# Shaping a minibinder against a Ppx/GppA phosphatase domain

The starting design is an 84-residue minibinder that meets its target, a bacterial Ppx/GppA phosphatase C-terminal domain-containing protein, with two helices and a strand.

Target: MIINSGLAGFTPREVALISLLARFHRKGKPTPLEFQSLLAEDDPLRLIRLTAILRLAEFLERGRNAAIDDVAVIWNNRQLFITLIADEYPAVELWQARRNAVSLVESAFEREVILDSSAVTM

Starting design: LSARVIKLFLALAAALRAMEKNPSGVAVIRGDDDDGVVVLIVSFRDPDDGRRRFKIYRFPLPPPPDDDDDDLELIFRFARKLFN

The binder's first helix lays Leu8, Phe9, Leu12, Leu16 and Met19 along a largely hydrophobic surface that includes target Ile53, Ala57 and Trp75. Its strand pairs with the backbone of target Val71, Val73 and Trp75, and its second helix covers target Phe10, Ile18 and Leu50. The structures and binding effects described here may be plausible, but all are computed and none is measured.

## 1. What does Glu20→Pro/Val26→Ile/Phe76→Tyr do?

This mutant is predicted to be tolerated, with no real gain. Binder residue 20 loses its salt bridge to target Arg49, suggesting that the pairing is dispensable. The binder's Ile26 still rests on target Ile74, and its Tyr76 keeps most of the old ring's neighbours, trading target Leu21 for Leu50.

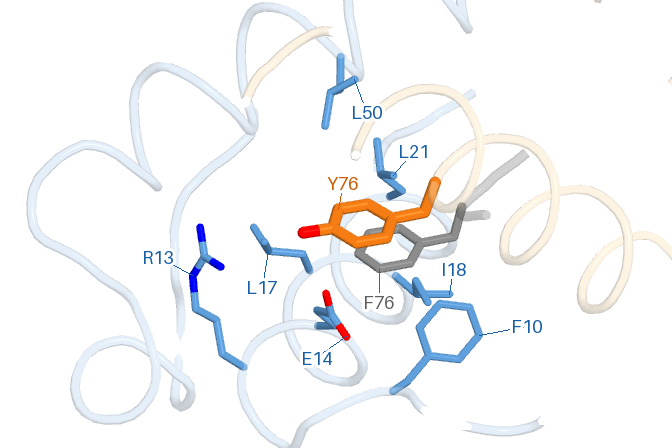
Phe76→Tyr near target Phe10, Ile18 and Leu50, with the old side chain gray, the new one orange and target residues blue. Only one of the repeated predictions is pictured each time, with dashes for its possible hydrogen bonds; the discussion ignores those that don't recur across predictions.

## 2. How does Ala13→Leu/Arg30→Lys/Ala79→Ile fare?

These mutations are predicted to be neutral. Binder Leu13 reaches target Ile53, which alanine only grazed, and binder Lys30 forms a salt bridge with target Asp70. Position 79 stays against target Leu50. The added contacts bring no evident benefit.

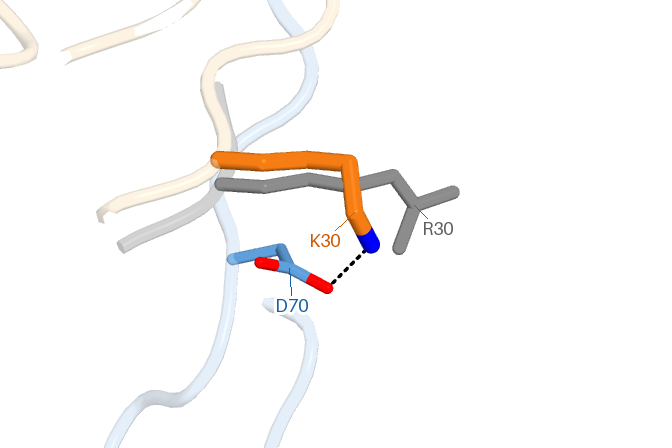
Arg30→Lys beside target Asp70.

## 3. What follows from Ala13→Gly/Pro23→Ile?

The pair is predicted to be damaging, and no reliable complex emerges. Both original residues only brush the target, so lost contacts explain little. Glycine may weaken the binder's first helix, while removing proline may loosen the loop after it.

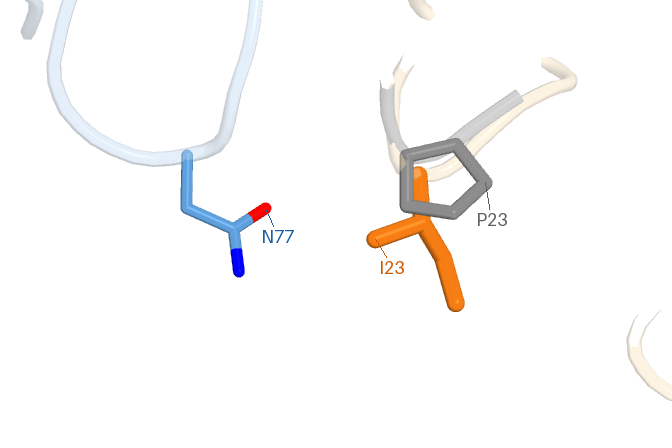
Pro23→Ile near target Asn77.

## 4. What happens with Gly25→Asn/Ala27→Met/Val28→Leu?

The prediction is that all three together are tolerated. The binder strand loses its backbone hydrogen bonds to target Val71, Val73 and Trp75. In the first helix, Arg4 gains a hydrogen bond to the backbone of target Ile68 and Leu12 reaches target Val71, which may compensate.

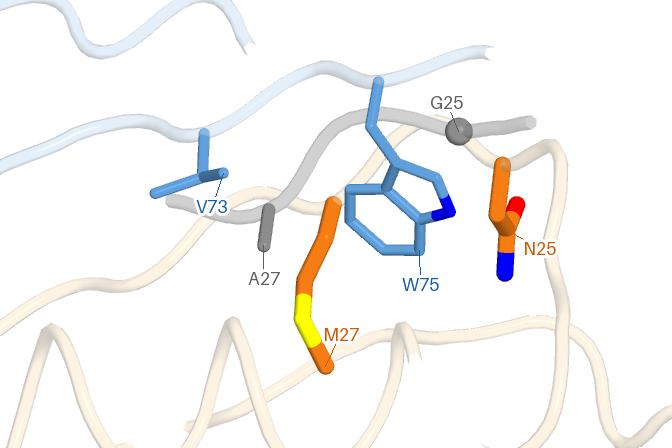
Ala27→Met and Gly25→Asn by target Val73 and Trp75.

## 5. Does Val5→Asn/Ile75→Tyr make a difference?

Little changes: the mutant is predicted to be tolerated. Binder Asn5 gives up valine's contacts with target Ala57 and Glu58, but its amide hydrogen-bonds to target Glu61. On the second helix, the larger Tyr75 settles against target Leu54.

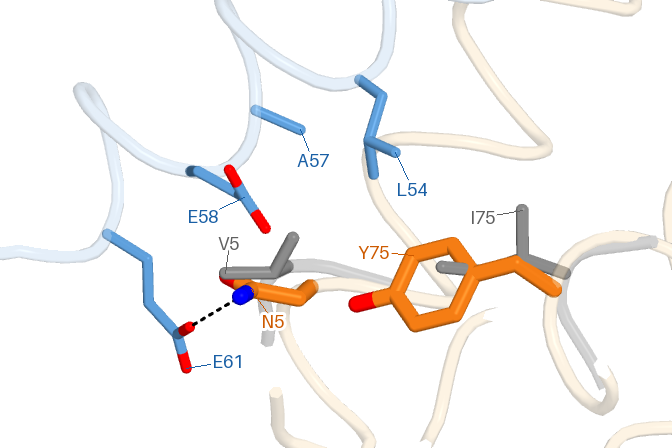
Val5→Asn and Ile75→Tyr near target Leu54, Ala57 and Glu61.

## 6. What comes of Leu12→Met/Ala13→Leu/Glu73→Phe?

This set is predicted to be neutral. Binder Met12 and Leu13 both touch target Ile53, and binder Phe73 adds target Ile18 to its contact with Leu7. The extra hydrophobic bulk fits without apparent reward.

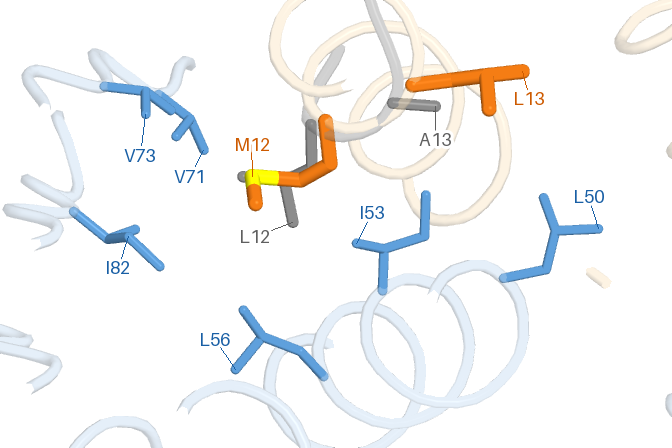
Leu12→Met and Ala13→Leu around target Ile53.

## 7. How does Val5→Tyr/Glu20→Ala/Val26→Ala turn out?

It is predicted to be damaging, with the binder's placement left uncertain. The salt bridge from position 20 was expendable in mutant 1, so suspicion falls elsewhere. Tyrosine may be too bulky for valine's place against target Ala57, Glu58 and Glu61, though Ala26 also offers target Ile74 less surface.

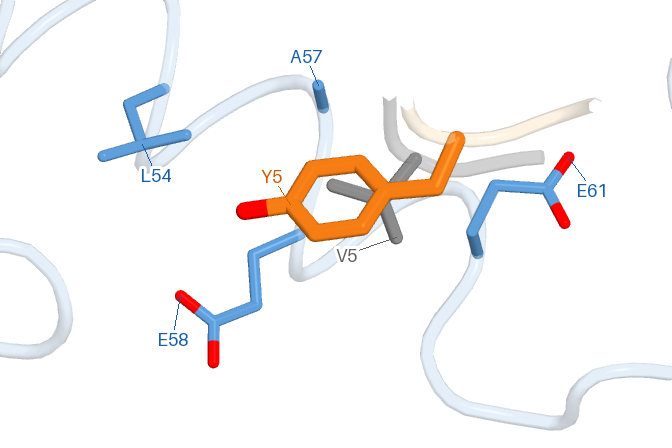
Val5→Tyr facing target Ala57, Glu58 and Glu61.

## 8. What is the effect of Leu8→Arg/Met19→His?

The predicted effect is damaging, and no trustworthy pose is found. Binder Leu8 lay against target Ala57, Leu60 and Val71, and binder Met19 against target Trp75, Leu80 and Phe109. Both hydrophobic patches receive polar side chains, so either mutation could be responsible.

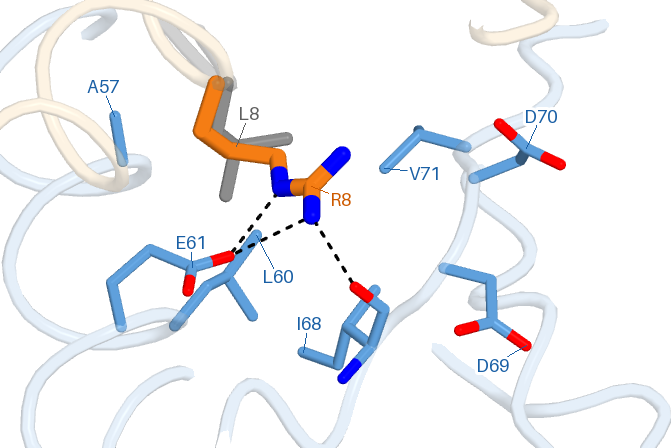
Leu8→Arg among target Ala57, Leu60, Glu61 and Val71.

## 9. Where does Leu1→Val/Phe9→Asn lead?

It leads to a change predicted to be damaging, without a dependable model of the complex. Binder Leu1 touched target Leu54 and Glu58, while the ring at position 9 covered target Leu50, Ile53 and Leu54. Burying asparagine's amide there without hydrogen-bond partners could be costly.

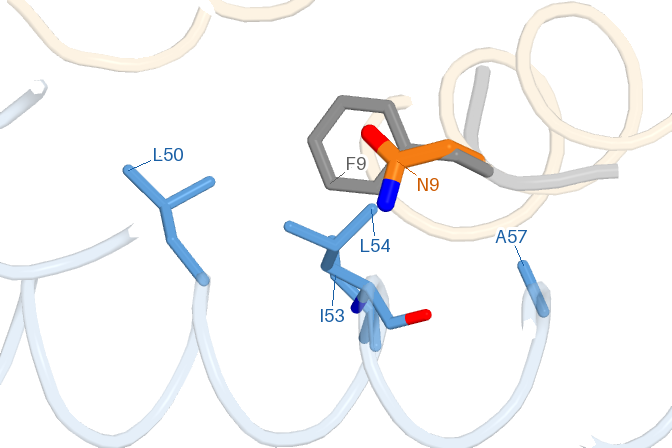
Phe9→Asn facing target Leu50, Ile53 and Leu54.

## 10. What does Phe9→Ala/Val26→Ala/Glu73→Asp bring?

This mutant is predicted to be tolerated. Binder Ala9 retains only target Leu54, and binder Asp73 lets go of target Leu7. Other contacts shift, with binder Ala13 replacing Leu12 against target Ile53, so the ring at position 9 is apparently not essential. Binder Ala26 still meets target Ile74, making Val5→Tyr the likelier problem in mutant 7.

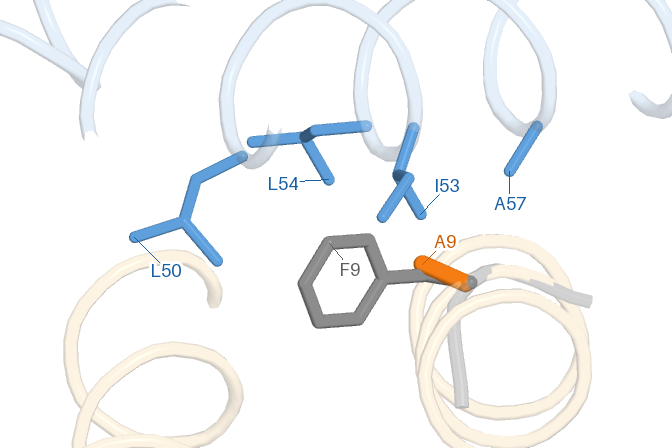
Phe9→Ala beside target Leu50, Ile53 and Leu54.

## 11. How does Phe9→His/Leu12→Phe/Phe83→Met perform?

The combination is predicted to be damaging and yields no credible pose. Histidine brings polar atoms to the patch around target Leu50, binder Phe12 may crowd target Ile53, and position 83 loses the ring that met target Leu17 and Leu50. Their shares cannot be separated.

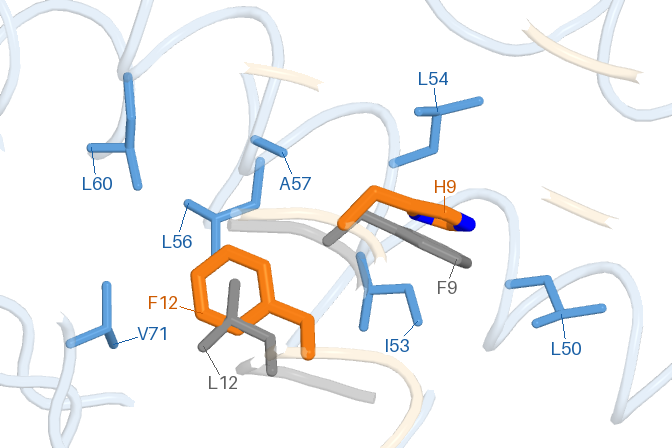
Leu12→Phe and Phe9→His around target Leu50, Ile53 and Leu54.

## 12. What results from Leu8→Arg/Arg30→Lys?

Both together are predicted to be tolerated. Binder Arg8 keeps contact with target Ala57 and Val71, while its charged tip pairs with target Glu61 and hydrogen-bonds to the backbone of target Ile68. Binder Lys30 again pairs with target Asp70. Since arginine can fit, Met19→His becomes the main suspect in mutant 8.

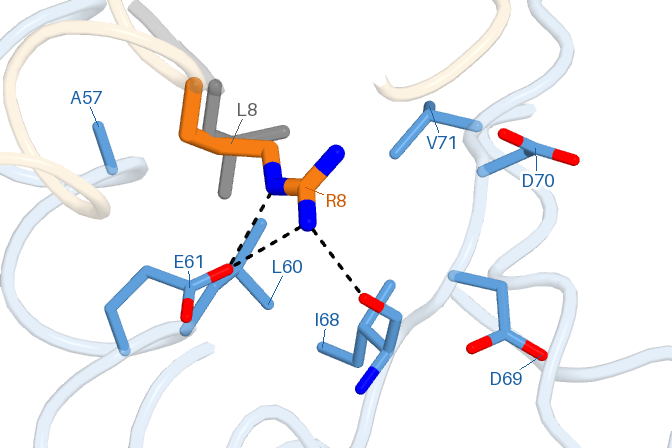
Leu8→Arg near target Glu61, Ile68 and Val71.

## 13. What happens with Val28→Leu/Arg30→Lys/Gly31→Ile?

This mutant is predicted to be strongly advantageous and becomes the best design so far, with all three mutations carried forward. Binder Leu28 rests on target Ala72, Lys30 stays beside target Asp70, and Ile31 extends the backbone pairing to target Asp69.

Isoleucine favors a strand much more than glycine does, and the other two mutations appeared in neutral mutants. Gly31→Ile is therefore a plausible driver, although it is never tested alone.

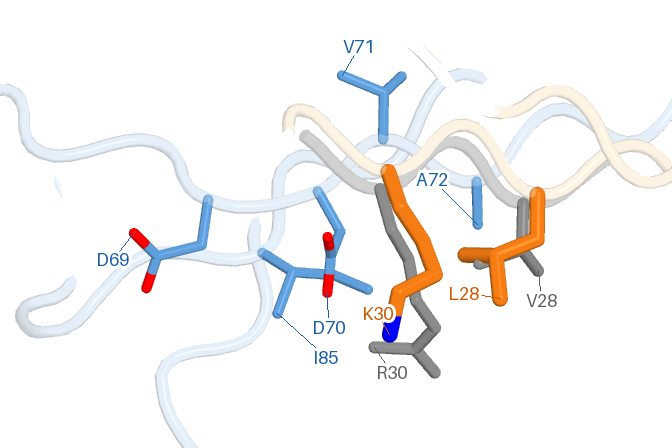
Val28→Leu and Arg30→Lys along target Asp70 and Ala72.

## 14. How does Leu61→Phe/Glu73→Arg/Phe83→Tyr compare?

Against the best design so far, it is predicted to be damaging. Position 61 makes no lasting target contact either way. Binder Arg73 trades target Leu7 for Ile18, and binder Tyr83 only skims target Arg49 and Leu50. Binder Phe76 and Arg80 both leave target Phe10, suggesting a less well seated second helix.

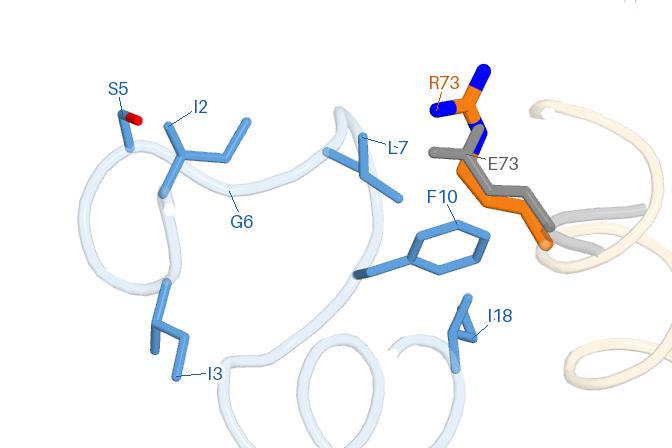
Glu73→Arg near target Leu7, Phe10 and Ile18.

## 15. What does Phe9→Leu/Ala27→Ile/Arg77→Asn do?

These mutations are predicted to be severely damaging, leaving the binding arrangement unresolved. Binder Ala27 paired with target Val73 and nestled against target Trp75, where a branched isoleucine may not fit. Binder Asn77 may fall short of target Phe10, which arginine reached. Size loss at position 9 is a weaker explanation, since alanine was tolerated.

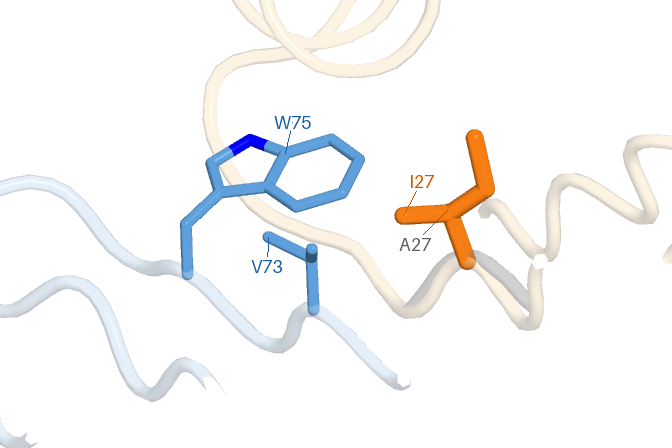
Ala27→Ile beside target Val73 and Trp75.

## 16. What comes of Leu1→Met/Asn22→His/Phe76→Ala?

The three are predicted to be advantageous and join the best design so far. Binder Met1 contacts target Leu54 in place of Glu58, and binder His22 keeps the backbone hydrogen bond to target Trp75.

Binder Ala76 retains target Phe10 and Ile18 but gives up the ring's other contacts, while binder Phe83 gains target Leu17. Removing bulk may let the second helix settle differently, though no single mutation can be credited.

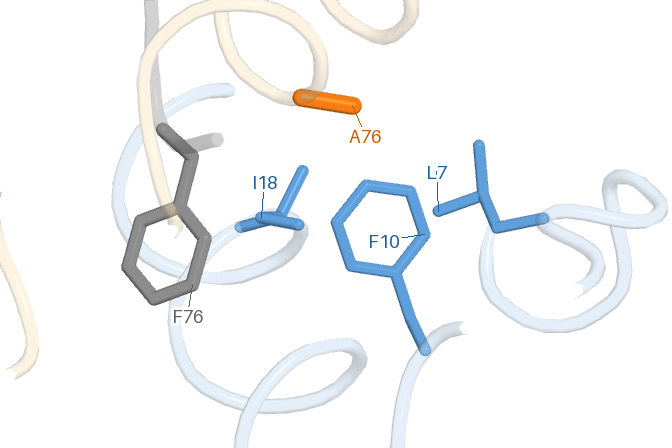
Phe76→Ala near target Phe10 and Ile18, with the old binder superimposed on the new pose.

## 17. How does Ala79→Ile/Phe83→Tyr fare?

Predicted to be advantageous, this pair is carried into the best design so far. Binder Ile79 only brushes target Ile18 and Leu50. Binder Tyr83 leaves a mostly hydrophobic patch to lie against target Arg46 and hydrogen-bond with it, and binder Glu20 gains a salt bridge to the same arginine.

Each mutation appeared earlier in a mutant that brought no gain. The benefit may depend on their combination or on the room left by binder Ala76.

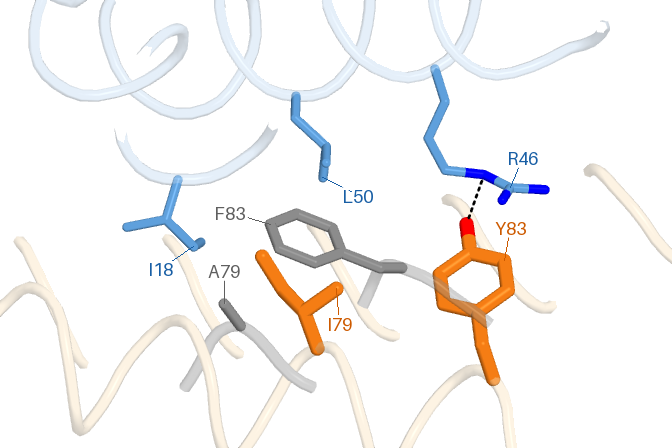
Phe83→Tyr and Ala79→Ile near target Ile18, Arg46 and Leu50, with the old binder superimposed on the new pose.

## 18. What follows from Ala13→Ser/Pro47→Glu/Arg77→Leu?

The result is predicted to be damaging. The mutated positions change little: binder Ser13 still grazes target Leu50 and Ile53, Glu47 makes no lasting contact, and Leu77 stays on target Phe10. However, binder Glu20 switches from target Arg46 to Arg49, and binder Tyr83 loses its hydrogen bond. Losing these links to target Arg46 may explain the decline.

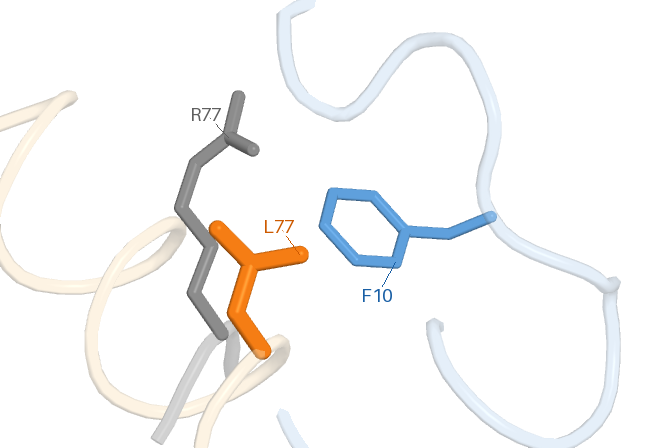
Arg77→Leu against target Phe10.

## What the predictions favor

The best design overall is mutant 17, which includes the mutations of mutants 13 and 16. Its modelled interface is confident, and it is predicted to be a large improvement on the start.

Final design: MSARVIKLFLALAAALRAMEKHPSGVALIKIDDDDGVVVLIVSFRDPDDGRRRFKIYRFPLPPPPDDDDDDLELIARFIRKLYN

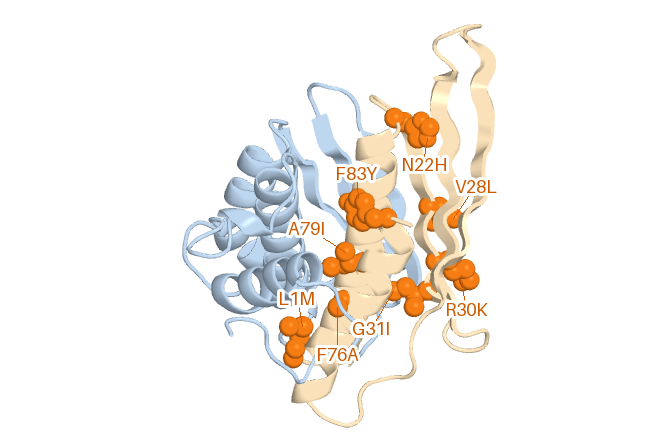
The final complex, with the target pale blue, the binder pale orange and side chains that differ from the start as orange spheres.

The predictions favor a binder strand that pairs with the target from Asp69 to Trp75, with small residues at binder positions 25 and 27 and a strand-forming one such as isoleucine at 31.

On the binder's first helix, they favor hydrophobic side chains at 9, 12, 16 and 19, facing target Leu50, Ile53, Leu54, Trp75 and Phe109. Position 8 accepts leucine, or an arginine that reaches target Glu61. On the second helix, the favored combination is Ala76, Ile79 and Tyr83, with Arg77 and Arg80 against target Phe10. Around this core, binder Arg4 pairs with target Glu61, Lys30 with target Asp70, and Glu20 and Tyr83 with target Arg46.

The predictions argue against polar residues at binder positions 9 and 19, aromatic bulk at 5 and 12, glycine or serine at 13, isoleucine at 27, and replacing Arg77. Each warning comes from mutants with several changes, so it remains an inference.